# A helical minibinder against an SMI1/KNR4 family protein

The starting design was a 68-residue minibinder that laid two helices across an SMI1/KNR4 family protein from Pseudomonadota. All structures and binding outcomes here were predicted, with no measurements behind them.

Target: MSDVTAEQVEELVASYPKIVNFGNEADAASDDWIERAEHRLGFPLSTSYKWFIKRYGGGEIGGEEIYSIYGLDFDTANGGDIVYQHIIGQSIGIIAENKVVVSETDYGEIYFFNYLYHSDAECPVYLRLPSGDEVLYSENFFEFLCKRIKAHISE

Starting binder: MSEEERRLRRALAKARRRVRRSYALWRAAVAILAADPSPEARRDVRTLLRILRRAIRRYLRIYRKLQQ

The two are predicted to dock like this:
């Protein structure tokens, strides 16, 4: 089990402003919109991911977008809405119902919550490589954020 | 063309489509605000502008990678 905390995420975000471009609490979607997202997806959003939505509202790590919820209609929201992306991915046949994409790189790598293995509070994040291979990336979203930030530090 | 360049060109095309769609949505939200000012309409315009700016930054970043 990962022991990464919200405080550790906040410390990394604050330490690397050239890499991390997140919003703030004023950009957060309401609890009502988060509940609508859970209803539409058919899965609970993880505690660590809901924390991210409420704390930062979305943004980018090294120019790689981290999907969020924006208080806009899910069927007509653009690009960065996690529910919109799931709807589109399913409609064109590139993502299964139980795999919810949270980030996509410029090189065809996708990071997704794998709900086959979720617990009551957390959901692991997997990486799908351009080859189609899928591997466990992080045990929860706090760990995911820290690993993505650290990956861009060495660039 | 390398495989990396091919992937970036696909990402660039996707990013361009996101800019165009984001711009259209922002324009529509501005029209709604102009016709019927409300706190909700102002929030939607602000949110869609933030989304549009992010889409433009992503497009330009990929474009610059292809110029290297």
């Amino acid at each position: 089990m990962s022991d990464v905390t919200a405080e550790q995420v906040e410390e990394l975000v604050a330490s690397y402003p050239k890499i991390v471009n997140f919003g703030n609490e004023a950009d957060a979607a309401s609890d009502d919109w988060i509940e609508r997202a859970e209803h539409r997806l058919g899965f609970p959003l993880s505690t660590s991911y809901k924390w991210f939505i409420k704390r930062y509202g979305g943004g980018e790590i090294g120019g790689e977008e981290i999907y969020s919820i924006y208080g806009l209609d899910f069927d007509t929201a653009n690009g960065g809405d996690i529910v919109y992306q799931h709807i589109i991915g399913q409609s064109i046949g590139i993502i299964a119902e139980n795999k919810v994409v949270v980030s996509e790189t410029d090189y065809g790598e996708i990071y997704f919550f794998n709900y086959l293995y979720h617990s009551d509070a957390e959901c692991p994040v997997y990486l799908r490589l351009p080859s189609g291979d899928e591997v466990l990336y992080s045990e929860n979203f706090f760990e995911f954020l820290c690993k993505r930030i650290k990956a861009h530090i060495s660039e | 063309m390398s495989e990396e360049e091919r992937r970036l060109r696909r990402a660039l095309a996707k990013a361009r489509r996101r800019v165009r769609r984001s711009y259209a949505l922002w324009r529509a939200a501005v029209a709604i605000l102009a016709a019927d000012p409300s706190p909700e309409a102002r929030r939607d315009v602000r949110t869609l502008l933030r989304i549009l700016r992010r889409a433009i930054r992503r497009y330009l970043r990929i474009y610059r990678k292809l110029q290297q």

Binder helix 1 ran from target Tyr107 and Pro130, past Glu104, to the loop around Asn78. Helix 2 rested on target Tyr70 and Leu72 and formed salt bridges with target Asp27, Glu60, Glu65 and Asp106. Each variant was built on the best design so far and compared with it.

## The target's Leu72 and Tyr107 patches

The sequence containing L48H was predicted to bind more tightly and was carried forward. Like the leucine, binder His48 packed on target Leu72, while binder Arg21 gained a hydrogen bond to target Asn78. Histidine may suit this spot by combining a packing surface with polar atoms.

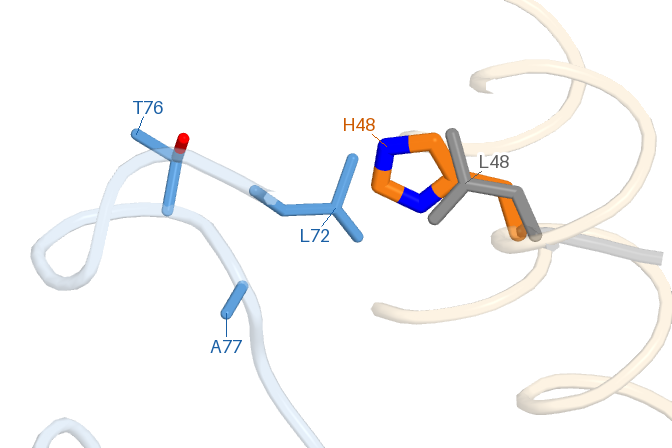
L48H beside target Leu72, Thr76 and Ala77, with the old side chain gray, the new one orange and target residues blue. The close-ups each come from a single predicted structure, whose polar contacts are dashed; the description keeps to bonds found in a majority of the models.

Against the best design so far, R7L+A55E was modelled as stronger, and both changes stayed. Binder Leu7 kept the arginine's packing on target Tyr107, a natural partner for leucine, but lost Pro130. Binder Glu55 put a negative charge near target Glu65, where alanine had made no steady contact. The contacts did not explain the gain.

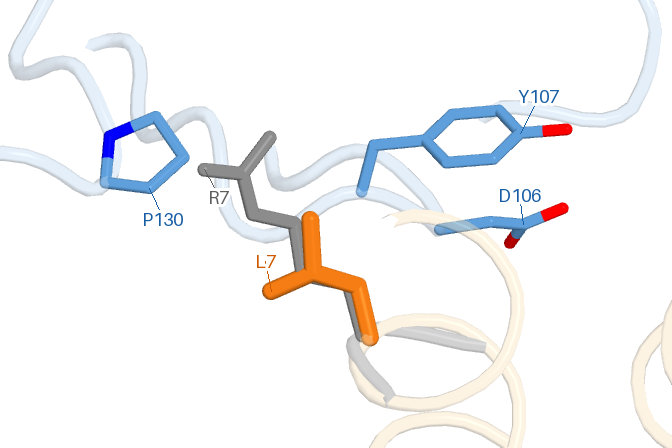
R7L beside target Asp106, Tyr107 and Pro130.

The predicted effect of R10A+L25A+T47A+R50K was an improvement, and all four were kept. Binder position 10 had no steady contact either way, and Ala25 only grazed target Thr76 and Asn78, where leucine had packed. Binder Ala47 kept target Leu72 but lost Tyr70, while Lys50 preserved the Asp27 salt bridge and Tyr70 packing. Elsewhere, binder Glu4 and Arg18 gained hydrogen bonds to target Tyr107 and Tyr67, respectively, and Leu7 reached Pro130. No single change could be credited.

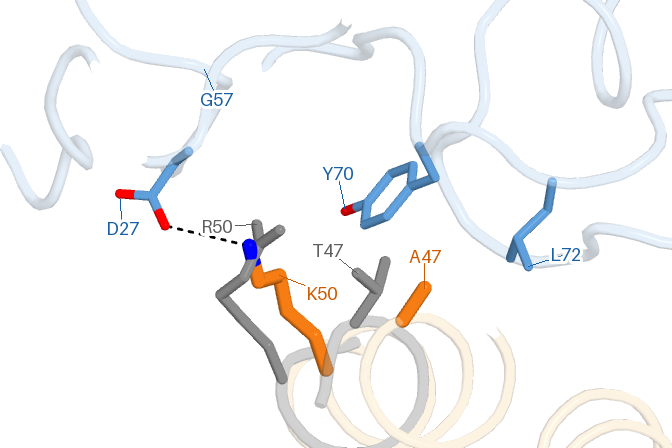
R50K and T47A beside target Asp27, Tyr70 and Leu72.

The sequence containing R43A was predicted to bind about as tightly and was not kept. Neither side chain steadily touched the target. A hydrogen bond that binder His48 had by then formed with the target Ala77 backbone disappeared at no apparent cost.

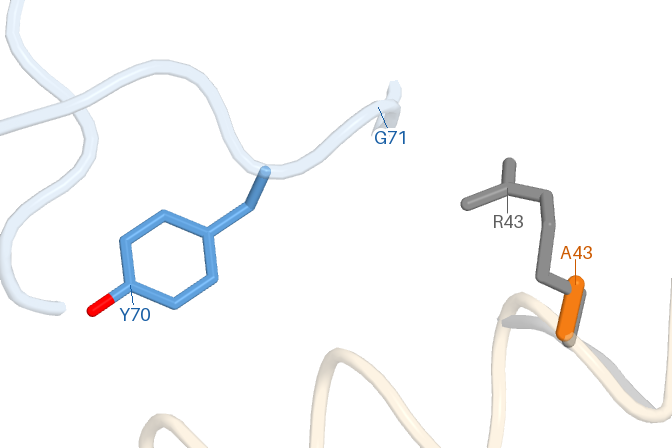
R43A near target Tyr70 and Gly71.

## Helix 1 and the surface around target Glu104

L7F+K14E+R18K+R21M came out weaker in prediction. Binder Phe7 added packing on target Gly108, and position 21 stayed marginal. However, binder Glu14 and Lys18 both lost the salt bridges to target Glu104, and Lys18 also lost the hydrogen bond to Tyr67. Those losses plausibly outweighed the extra packing.

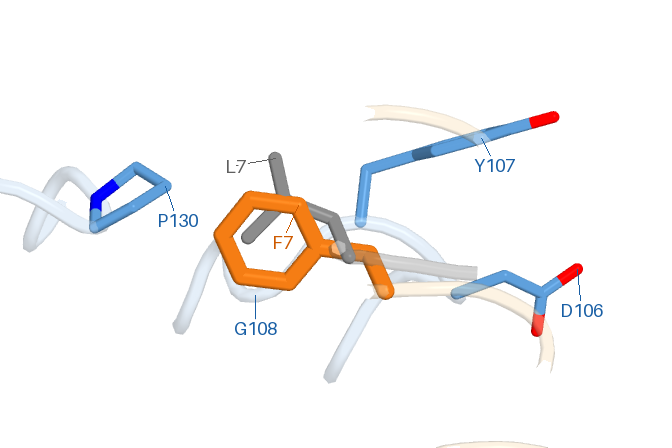
L7F beside target Tyr107, Gly108 and Pro130.

The computed effect of K14R was neutral, so the lysine stayed. Binder Arg14 retained the salt bridge to target Glu104 without the packing, suggesting that charge mattered more than shape there.

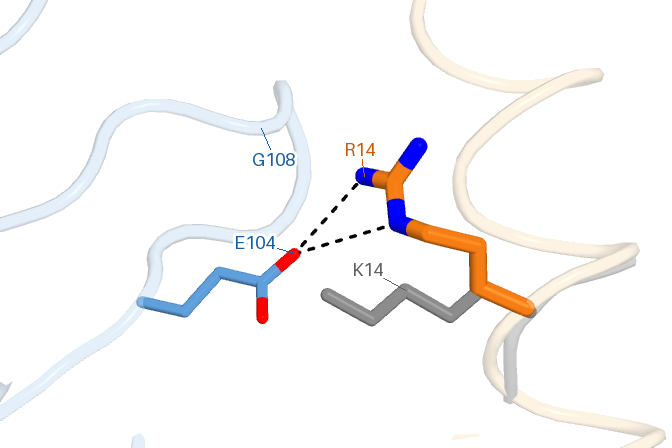
K14R beside target Glu104 and Gly108.

The sequence containing K14L+I51Q was predicted to bind far more loosely. Binder Leu14 lost target Glu104. Binder Gln51 traded isoleucine's packing on target Tyr70 and Asn78 for a hydrogen bond to the Asn78 backbone and contact with Gly79. Losing either the salt bridge or the nonpolar cover on Tyr70 could have been responsible.

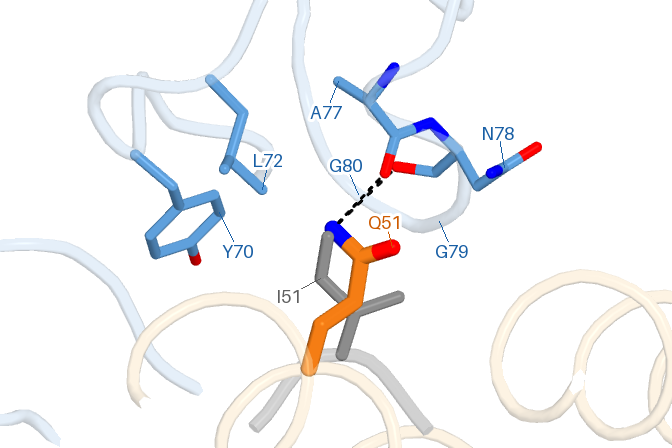
I51Q among target Tyr70, Asn78 and Gly79.

L8G+R18Y was modelled as much weaker. Binder Gly8 gave up leucine's packing on target Asp106 and Tyr107, and binder Glu4 lost Tyr107 too. Binder Tyr18 merely brushed target Gln85, abandoning Tyr67 and Glu104. Glycine may also have loosened the helix.

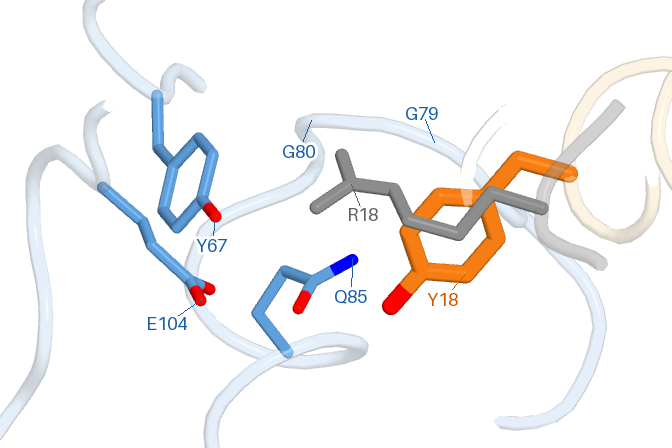
R18Y near target Tyr67, Gln85 and Glu104.

The predicted effect of L7I+R18E was a reduction in binding. Binder Ile7 packed on target Tyr107 and Pro130 as leucine had. Binder Glu18 lost target Tyr67 and Glu104, so reversing the charge beside an acidic surface was the likelier cause.

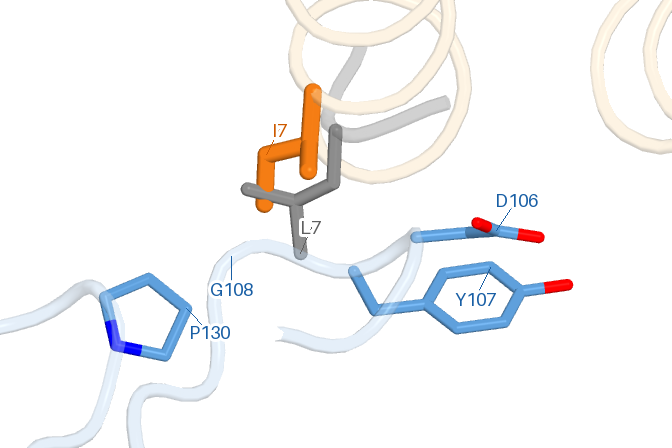
L7I beside target Tyr107 and Pro130.

## The middle of the interface, around target Tyr70

The sequence containing R21G+K50R had essentially unchanged predicted binding and was set aside. Binder Arg21 was by now only skimming target Asn78 and Tyr84, so glycine had little to lose. Binder Arg50 still packed on target Tyr70 but lacked lysine's salt bridge to Asp27, which therefore seemed dispensable.

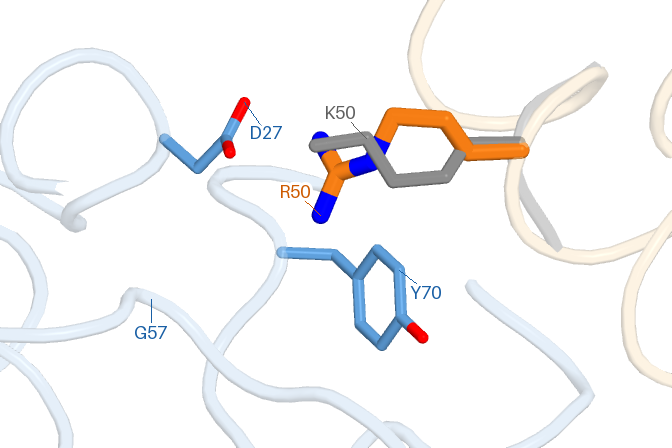
K50R beside target Asp27 and Tyr70.

E55Q was modelled as equivalent, and the glutamate remained. Binder Gln55 removed the like charge near target Glu65 but also lost the packing on Gly79, and binder Arg58 lost its salt bridge to target Glu104. Relieving an apparent repulsion brought no net benefit.

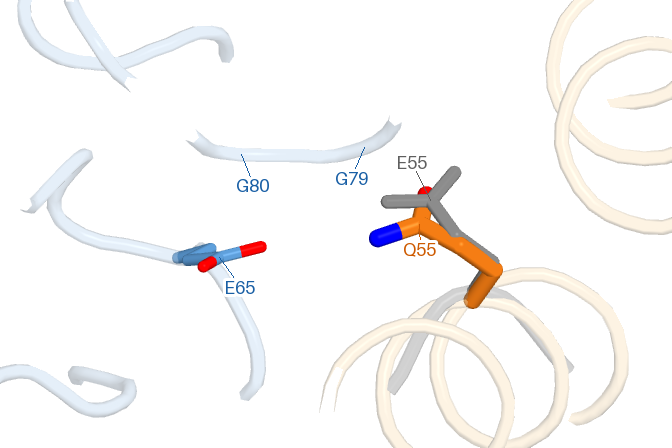
E55Q near target Glu65, Gly79 and Gly80.

The predicted effect of K14Y+R43M+I51E+R58K was a large reduction. The complex could not be placed reliably, so its new contacts were unknown. Binder Lys14 and Arg58 had paired with target Glu104, Ile51 had packed on Tyr70 and Asn78, and Arg43 had no steady partner. Removing a positive charge and adding a negative one against this acidic face may have contributed.

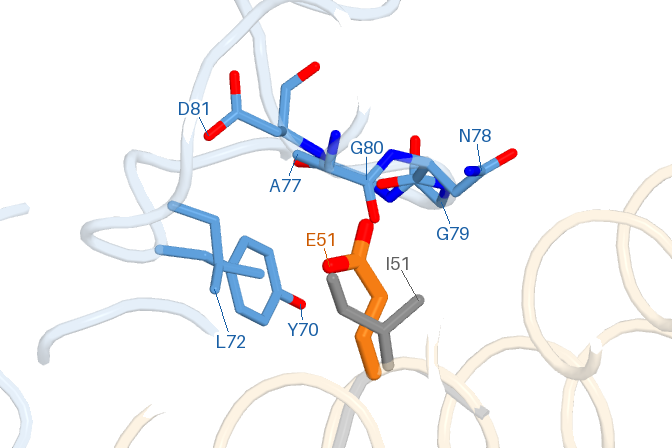
I51E, with the variant laid onto the earlier design's pose, near target Tyr70, Asn78 and Asp81.

The sequence containing R21Y+I51S was predicted to bind more loosely. Binder position 21 remained peripheral, with tyrosine just reaching target Tyr84. Binder Ser51 lost the packing on target Tyr70 and Asn78. Since position 21 had tolerated even glycine, the small, polar serine was the stronger suspect.

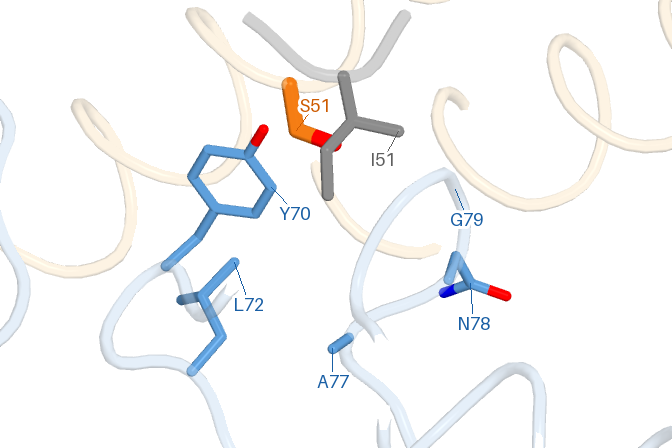
I51S near target Tyr70, Leu72 and Asn78.

R18Y+R21Q+I51M+R54Q was computed to be far weaker. Binder Met51 packed broadly on target Tyr70, Leu72, Ala77 and Asp81, and Gln21 stayed marginal. Binder Tyr18 exchanged target Tyr67 and Glu104 for a hydrogen bond and packing with Gln85. Binder Gln54 managed only a hydrogen bond to target Glu65, where arginine had bridged Glu60 and Glu65 and hydrogen-bonded to Tyr70. The lost charges probably dominated, leaving methionine's own value unclear.

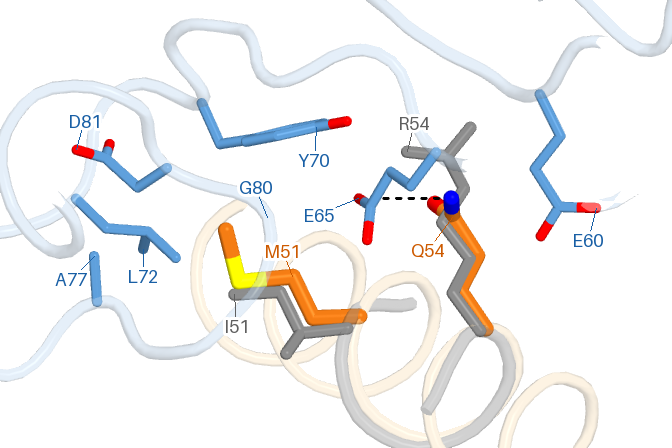
I51M and R54Q among target Glu60, Glu65, Tyr70 and Leu72.

## Along helix 2, from target Glu60 to Leu72

The predicted effect of L8H+A25P+R54A+R57V was a steep drop in binding. Binder His8 lost target Asp106 and Tyr107, while Pro25 stayed peripheral but may have strained helix 1. Binder Ala54 and Val57 both gave up salt bridges to target Glu60, and Ala54 also lost its bonds to Glu65 and Tyr70. Any of these could have hurt.

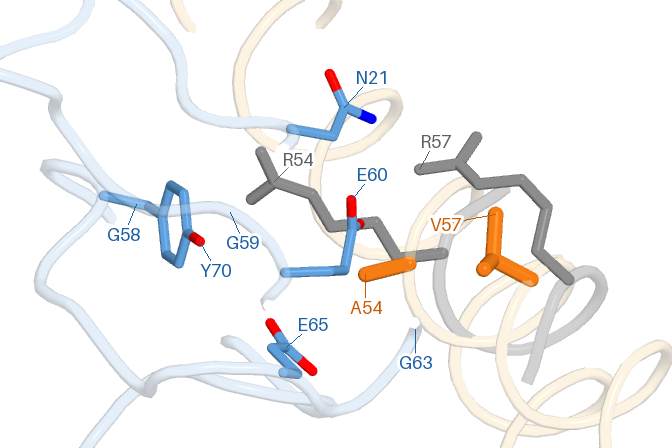
R54A and R57V near target Glu60, Glu65 and Tyr70.

The sequence containing R57Y+R61Y was predicted to bind more loosely. Binder Tyr57 packed on target Asn21 and Glu60, and Tyr61 on target Gly62 and Gly63. Gone were the arginines' salt bridges to target Glu60 and Asp106 and the hydrogen bond to the Gly63 backbone. Aromatic packing seemed a poor substitute for charge pairing here.

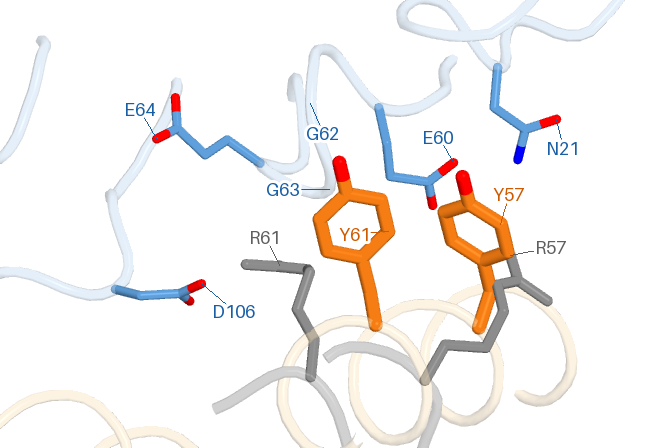
R57Y and R61Y beside target Asn21, Glu60, Gly63 and Asp106.

E4L+H48Y was equivalent in prediction and was not adopted. Binder Leu4 packed on target Tyr107 without glutamate's hydrogen bond. Binder Tyr48 kept the packing on target Leu72 and Ala77 and hydrogen-bonded to Thr76 instead of the Ala77 backbone, suggesting that either polar ring could serve.

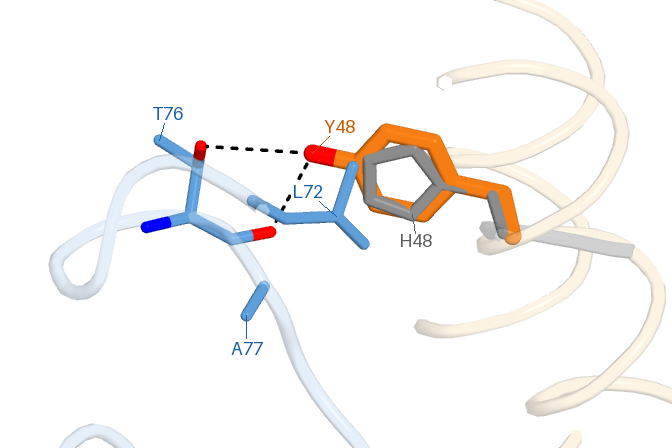
H48Y beside target Leu72, Thr76 and Ala77.

## What this target wants from a binder

The best design overall carried R7L+R10A+L25A+T47A+L48H+R50K+A55E. It was predicted to bind far better than the start, with a confidently modelled interface.

Final binder: MSEEERLLRAALAKARRRVRRSYAAWRAAVAILAADPSPEARRDVRAHLKILRREIRRYLRIYRKLQQ

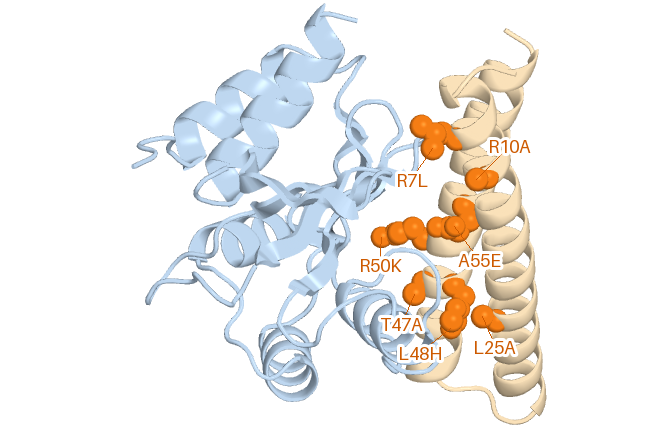
The final complex, with the target pale blue, the binder pale orange and side chains that differ from the start as orange spheres.

The predictions favored positive side chains facing the target's acidic residues: lysine or arginine at binder position 14 and arginine at 18 for Glu104, Arg54 for Glu60 and Glu65, Arg57 for Glu60, and Arg61 for Asp106. They also favored nonpolar packing from binder Leu7 and Leu8 on target Tyr107 and from binder Ile51 on target Tyr70, with a polar ring at binder position 48 against target Leu72. Most of these preferences were inferred from combined changes; only positions 14 and 48 among them were changed alone.

Binder positions 4, 21, 43, 50 and 55 tolerated some variation. The predictions argued against trading the central salt bridges for neutral or acidic side chains, replacing Leu8 with glycine or histidine, or putting a polar residue at position 51.